Mutating a minibinder against PSPTO_3921

The target is the YcgL domain-containing protein PSPTO_3921.

Target sequence: MKRICSIYRSPKRNEMYLYVLKSDVLKRVPPELLVAFGKPVHAFDLVLSPERALSREDINAVLKNLDSQGYHLQMPPAEDEYIEHLPEELLRRNDPM

Starting binder sequence: MTLEEKLETKLNELKFATEMLEDAIKSEDEDSLKDIVSISKFMAEVRGEIIKVLFEMEAEENR

The two are predicted to dock like this:
């Protein structure tokens, strides 16, 4: 089933994004989440479905959260593991088997 | 927020948008063109914001 979603960016947290159903806007977002996230700033809309792969998130987790609670919070990628020398670090950490 | 921090934030937003655009292009979904347009408009907005930050940095340099 397709869902029309809106994605919002955080003014407080770099690389934190909030997914909501476009029809709900922010109605189902807990107020305590907005304290940490700040006033959401709209970025773009897109249509999500189970067949839509996402590079940063598991599409099934996103859709489950949208259906169950009405929002999905995307945490910053590697905020604690900022990669300066990605090729060399990847080779060292993830030796192929 | 410093001008350097604003610039970094905008570059990260552009990186995120680029990945989402790539995901949409790989999708052969009938809605993928609409998503591509929506994401592309956001990327244009972010690029405009980056240019404004760069002008502010240049202005500070020339004071």
């Amino acid at each position: 089933m397709k869902r029309i979603c809106s994605i919002y960016r955080s003014p407080k947290r770099n690389e934190m994004y909030l997914y909501v159903l476009k029809s709900d806007v922010l109605k189902r977002v807990p107020p305590e989440l907005l304290v940490a996230f700040g006033k959401p700033v709209h970025a773009f809309d897109l249509v999500l479905s189970p067949e839509r792969a996402l590079s940063r998130e598991d599409i099934n987790a996103v859709l489950k959260n949208l259906d169950s609670q009405g929002y999905h919070l995307q945490m910053p990628p590697a905020e604690d593991e900022y990669i300066e020398h990605l090729p060399e670090e990847l080779l060292r950490r993830n030796d192929p088997m | 927020m410093t001008l350097e921090e604003k610039l970094e934030t905008k570059l990260n937003e552009l990186k995120f948008a680029t990945e989402m655009l790539e995901d949409a292009i790989k999708s052969e979904d009938e809605d993928s063109l609409k998503d591509i347009v929506s994401i592309s408009k956001f990327m244009a907005e972010v690029r405009g914001e980056i240019i404004k930050v760069l002008f502010e940095m240049e202005a500070e340099e020339n004071r």

All structures and outcomes here are a model's predictions, and none has been verified by measurement.

Problem: Binder Thr9, in helix 1, grazes target Asn14. Characterise the binding outcome of T9I.

Solution: Predicted binding is essentially unchanged. Isoleucine rests more fully against Asn14, but apparently gains little from this polar loop residue. The starting design remains the current lead.

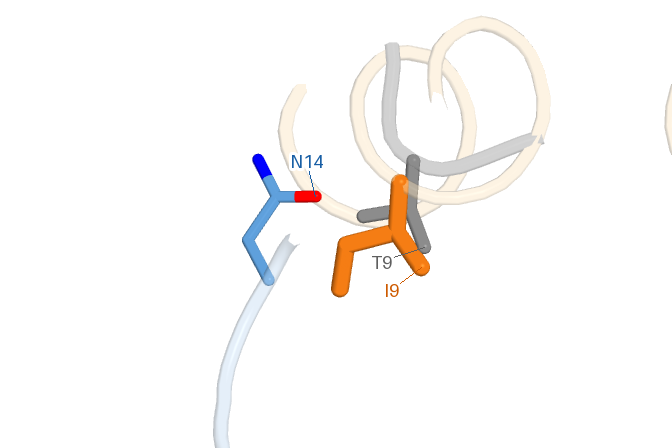
T9I beside target Asn14, with the old side chain gray, the new one orange and target residues blue. Throughout, dashed lines are the polar contacts of just the one model drawn; only those that persist from model to model count as bonds in the text.

Problem: Binder Phe16, in helix 1, nestles among target Ile7, Tyr17, Phe44 and Arg56. If the F16R mutant were made, would it lose grip on the target?

Solution: Yes, its predicted grip loosens greatly. Arginine touches target Glu15, Tyr17 and Arg56 but loses Ile7 and Phe44. The likely cost is giving up hydrophobic packing while placing a positive charge beside Arg56.

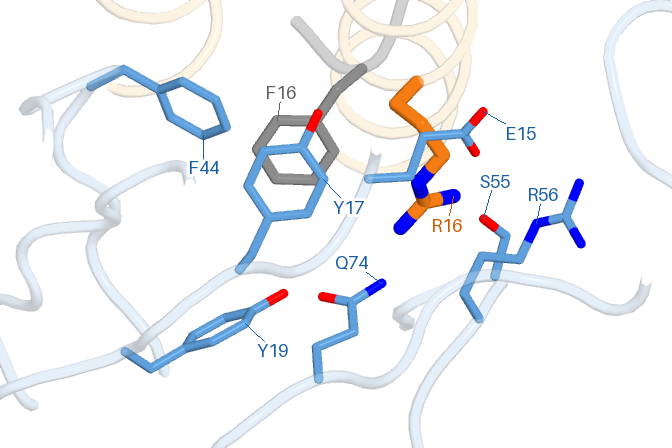
F16R among target Glu15, Tyr17, Phe44 and Arg56.

Problem: Binder Lys15, in helix 1, only brushes target Arg56. Can you tell me whether K15D improves or worsens binding?

Solution: Neither; it looks neutral in the model. Aspartate has the charge to attract Arg56 but hardly reaches it. Binder Glu30 loses its salt bridge to target Lys2, with no evident net cost.

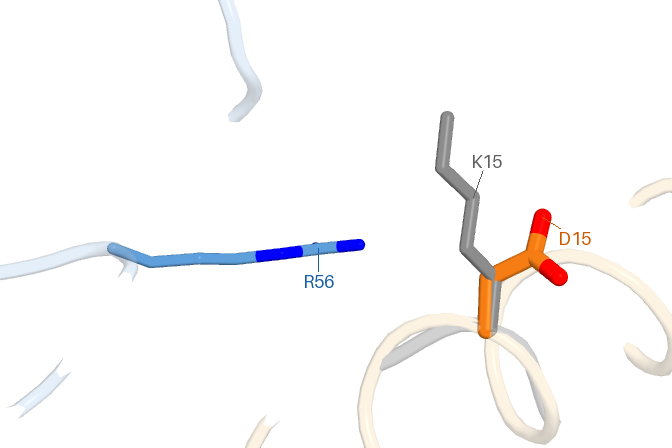
K15D beside target Arg56.

Problem: Binder Glu13, in helix 1, lies against target Arg9 and forms a salt bridge with it. How would you characterise the impact of E13Q on the bound state?

Solution: The modelled bound state is stabilised, and this mutant becomes the current lead. Glutamine hydrogen-bonds to Arg9. Binder Glu45 and Glu49 already pair with that arginine, so a neutral partner may relieve crowding of negative charge.

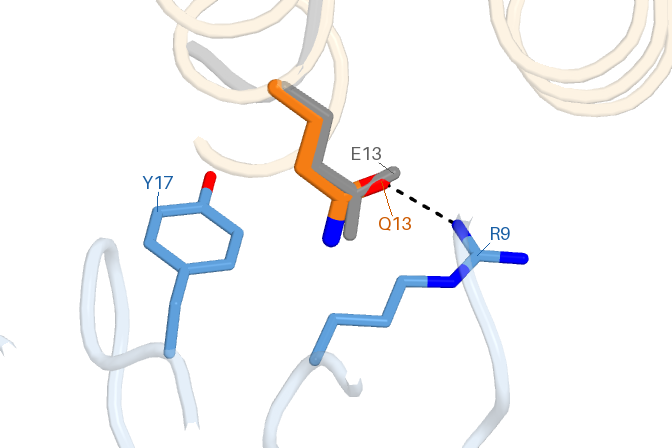
E13Q with target Arg9 and Tyr17.

Problem: Binder Lys15 skims target Arg56, while binder Ile39, in helix 2, leans on target Phe44. Characterise the binding outcome of K15H+I39R.

Solution: Predicted binding is severely impaired. The model cannot place the binder reliably, so its contacts are unknown. A charge facing Phe44 is a plausible cause, though this pair does not separate the two mutations.

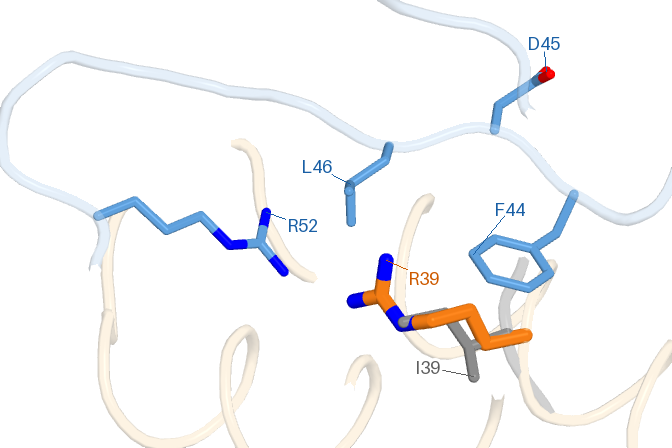
I39R with target Phe44, Asp45, Leu46 and Arg52.

Problem: Binder Phe16 contacts target Ile7, Tyr17, Phe44 and Arg56. In helix 2, binder Asp35 touches target Leu46, hydrogen-bonds to the Val47 backbone and pairs with Arg52. Would F16Y+D35E lose grip on the target?

Solution: Yes, its grip is expected to loosen. Both residues keep their partners, while tyrosine adds a hydrogen bond to target Tyr19 and glutamate adds packing against Val47. However, binder Met20 loses target Leu54, and binder Glu30 loses target Lys2. Either larger side chain may disturb the fit.

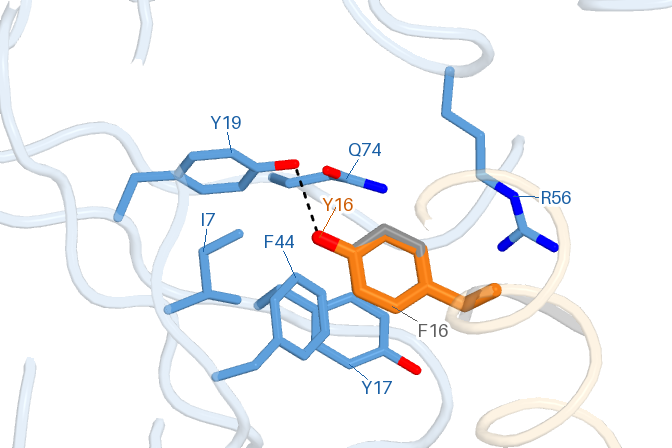
F16Y among target Ile7, Tyr17, Tyr19, Phe44 and Arg56.

Problem: Binder Ile39 sits against target Phe44. Does I39K alone improve or worsen binding?

Solution: It greatly worsens predicted binding. As with arginine, no trustworthy bound arrangement emerges. This time position 39 alone is responsible, suggesting that the hydrophobic face of this target strand cannot accommodate a positive charge.

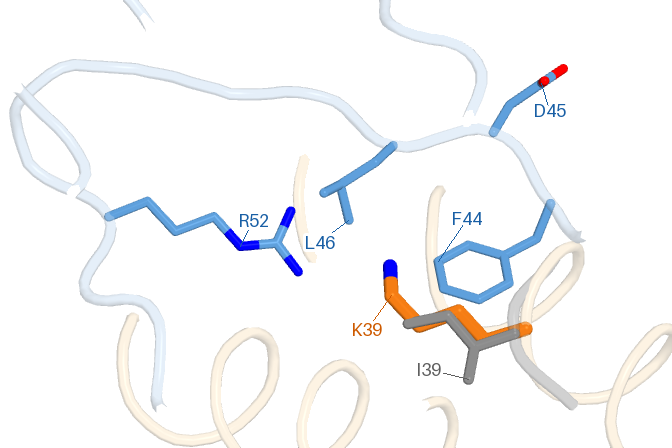
I39K with target Phe44, Asp45, Leu46 and Arg52.

Problem: Binder Glu49, in helix 2, forms a salt bridge with target Arg9. How does E49Y affect the bound state?

Solution: The computed bound state is destabilised. Tyrosine finds no lasting partner, binder Gln13 and Glu45 lose their bonds to Arg9, and binder Asn12 loses its hydrogen bond to target Asn14. Glu49 probably helps hold this polar network together.

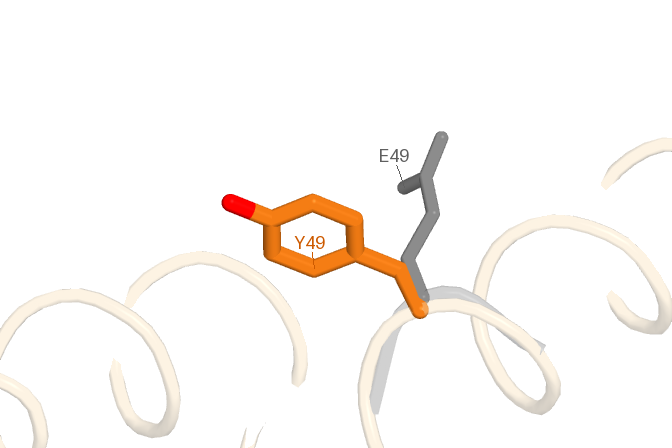
E49Y, with the old binder laid onto the new pose.

Problem: Binder Lys6, in helix 1, has no regular target partner, while binder Glu45, in helix 2, pairs with target Arg9. Characterise the binding outcome of K6L+E45L.

Solution: Predicted binding is about the same. Leu6 stays unengaged and Leu45 only grazes Arg9. The salt bridge from Glu45 thus seems more dispensable than the one from Glu49.

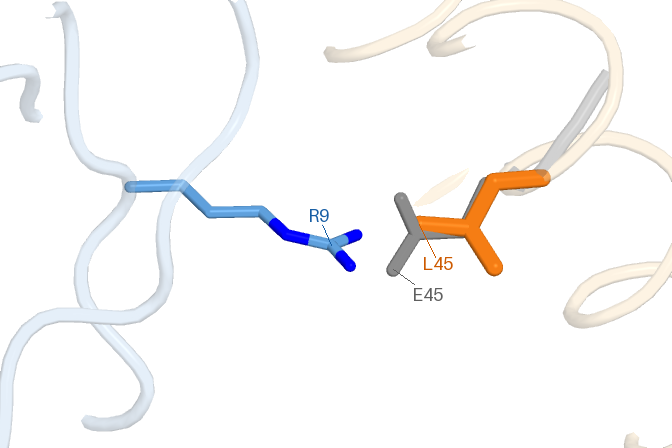
E45L near target Arg9, with the old binder laid onto the new pose.

Problem: In helix 1 of the current lead, Thr9 touches target Asn14, and Glu19 lies along target Arg56 in a salt bridge. If T9M+E19D were made, would it lose grip?

Solution: No, its predicted grip tightens, and both mutations join E13Q in the current lead. Methionine reaches target Pro11 as well as Asn14, aspartate keeps the Arg56 interactions, and binder Gln13 now meets target Tyr17. A long nonpolar side chain against proline could explain the gain, but the shorter acid may also contribute.

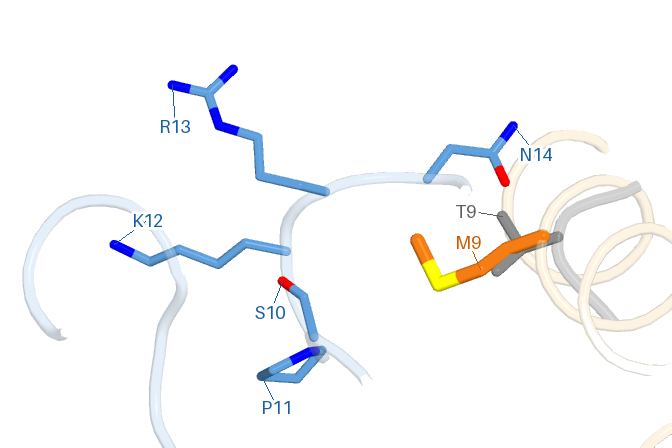
T9M beside the target loop from Ser10 to Asn14.

Problem: Binder Lys15 makes only glancing contact with target Arg56. Can you tell me whether K15A improves or worsens binding?

Solution: Neither; the prediction is neutral. The alanine's backbone hydrogen-bonds to Arg56 without a clear benefit. As with K15D, the side chain here seems to matter little.

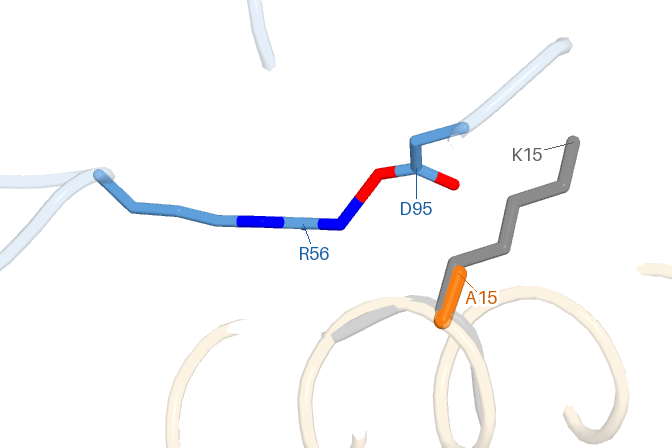
K15A with target Arg56 and Asp95.

Problem: Binder Glu61, near the end of helix 2, makes no persistent target contact. How would you characterise the impact of E61R on the bound state?

Solution: The modelled bound state is essentially unaltered. Arginine finds no partner either, so the charge reversal probably falls outside the interface.

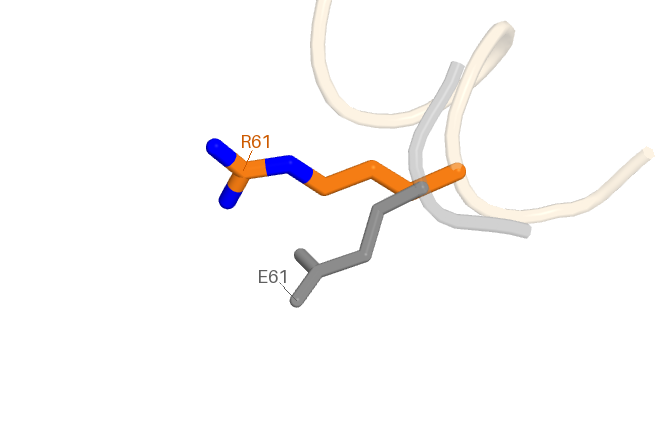
E61R, with no target residue close enough to draw.

Problem: Binder Glu8, in helix 1, brushes target Asn14, and binder Ser38, in helix 2, hydrogen-bonds to the backbone of target Asp45. Characterise the binding outcome of E8R+S38N.

Solution: Binding is predicted to be unchanged. Arg8 has no stable contact, while Asn38 preserves the backbone bond. Either small polar residue appears able to serve this target strand.

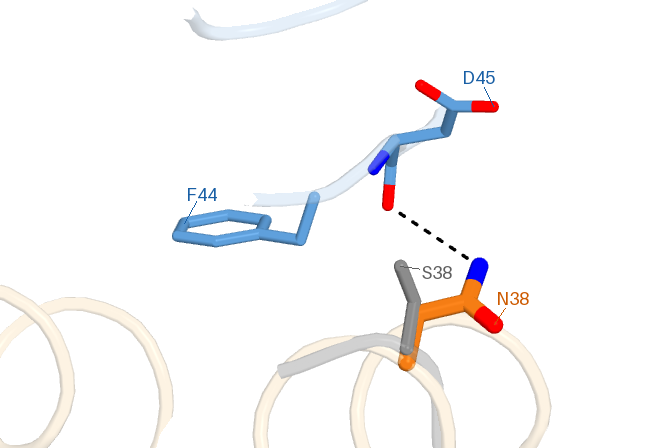
S38N beside target Phe44 and Asp45.

Problem: Binder Lys52, in helix 2, has no consistent contact with the target. Would the K52E mutant lose grip?

Solution: No, its computed grip stays about the same. Glutamate is equally unengaged, which probably explains why either charge is tolerated.

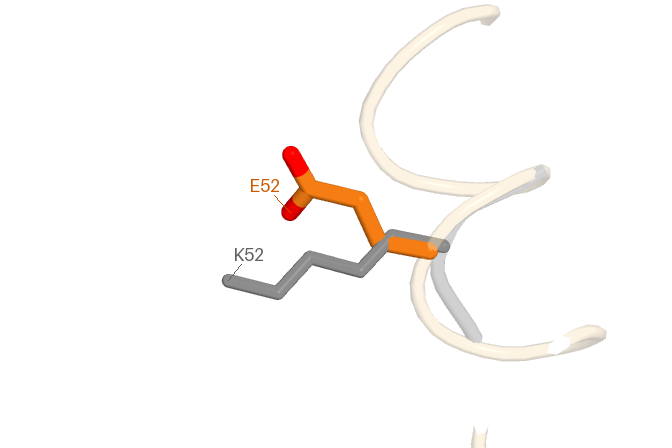
K52E, with no target residue close enough to draw.

Problem: Binder Glu8 skims target Asn14, while binder Val37, in helix 2, lacks a steady target partner. Does E8R+V37K improve or worsen binding?

Solution: Neither, according to the model. Arg8 scarcely meets Asn14 and Lys37 forms no lasting contact. Unlike at position 39, these charges presumably remain in solvent.

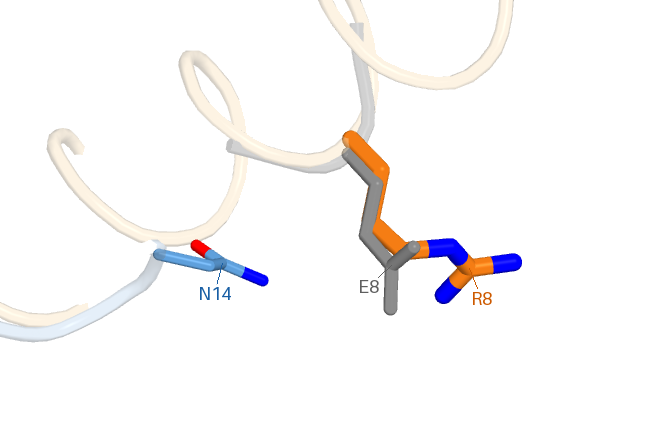
E8R beside target Asn14.

Problem: Binder Leu11, in helix 1, makes no sustained target contact, and binder Glu45 pairs with target Arg9. What impact does L11I+E45L have on the bound state?

Solution: Its predicted stability is little altered. Ile11 stays out of the interface and Leu45 lightly touches Arg9, again suggesting that this salt bridge is optional.

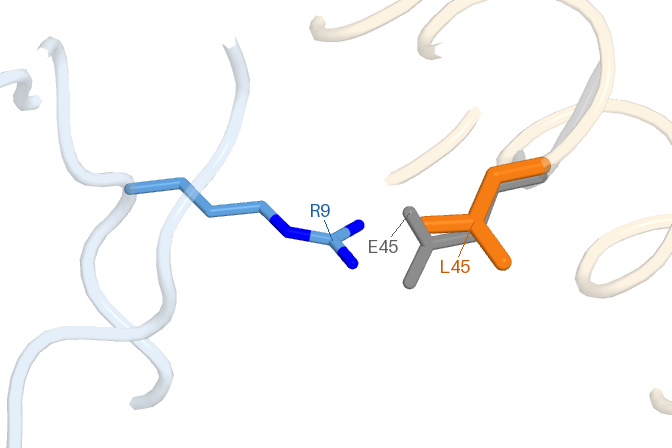
E45L beside target Arg9.

Problem: Binder Phe16 fits among target Ile7, Tyr17, Phe44 and Arg56, and binder Glu49 pairs with target Arg9. Characterise the binding outcome of F16L+E49K.

Solution: Predicted binding is impaired. Leucine no longer reaches Ile7, and lysine puts a positive charge near Arg9, which loses its bonds to binder Gln13 and Glu45. Binder Met20 also parts from target Leu54. Poorer packing and repulsion may both contribute.

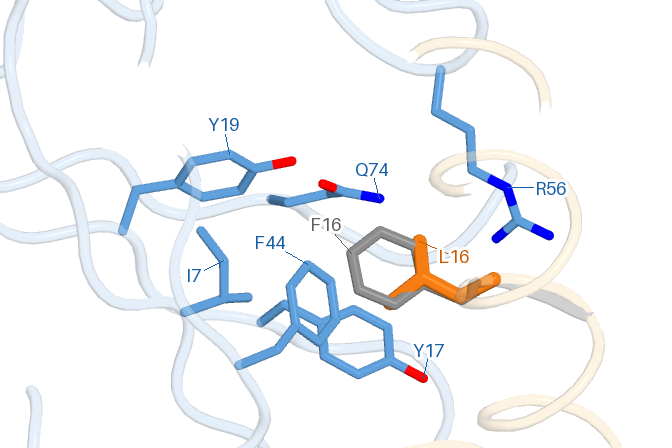
F16L among target Ile7, Tyr17, Phe44 and Arg56.

Problem: Binder Phe16 has those same partners, while binder Phe42, in helix 2, covers target Arg9, Ala43 and Phe44. If F16L+F42K were made, would it lose grip?

Solution: Yes, its modelled grip loosens. Leu16 misses target Ile7, and Lys42 keeps Ala43 and Phe44 but leaves Arg9. Binder Gln13, Asp19 and Met20 lose some packing, although binder Glu8 and Asn12 gain contacts. The flat rings probably fit this surface better, but neither mutation is tested alone.

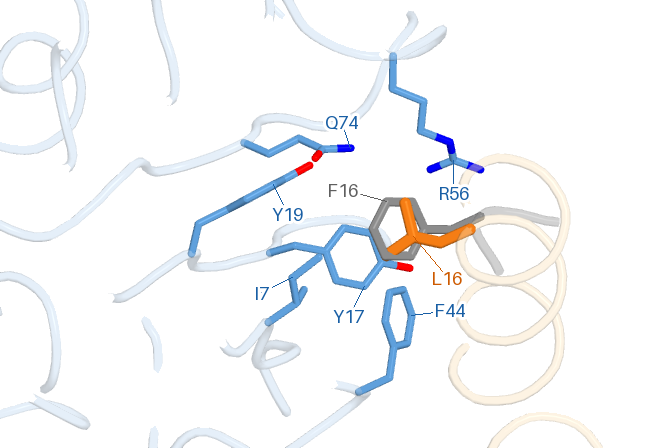
F16L with target Ile7, Tyr17, Phe44 and Arg56.

The best design overall carries T9M+E13Q+E19D and is predicted to bind far better than the starting design.

Final binder sequence: MTLEEKLEMKLNQLKFATDMLEDAIKSEDEDSLKDIVSISKFMAEVRGEIIKVLFEMEAEENR

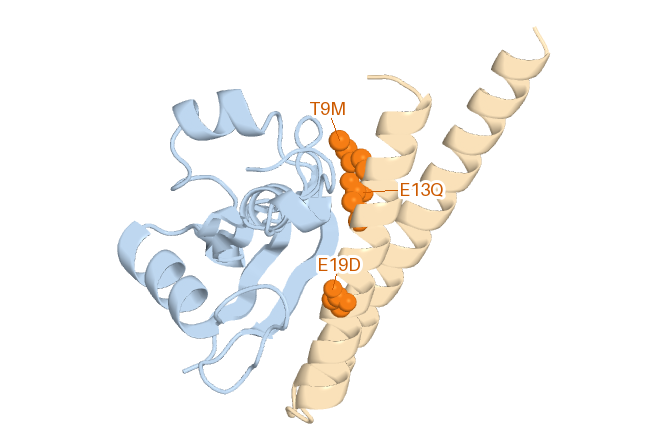
The final complex, with the target pale blue, the binder pale orange and the mutated side chains as orange spheres.

The predictions favor a hydrophobic centre in which binder Phe16, Met20, Ile39 and Phe42 gather around target Phe44. The evidence is clearest for Phe16 and Ile39, where a single positively charged replacement is very costly. Tyrosine and leucine at position 16 also fare worse, though only tested alongside other mutations.

Around target Arg9, the predictions favor neutral, hydrogen-bonding glutamine at binder position 13 and an acid at 49, while position 45 tolerates leucine. Binder Met9, against the target's Pro11 loop, and Asp19, beside target Arg56, are favored as a pair. Binder Asp23, Asp35 and Ser38 hydrogen-bond to the target backbone, although their individual worth is not established.

The mutations tried at peripheral binder positions 6, 8, 11, 15, 37, 52 and 61 bring no clear predicted gain. The things to avoid are positive charge in the hydrophobic centre and loss of the acid at position 49.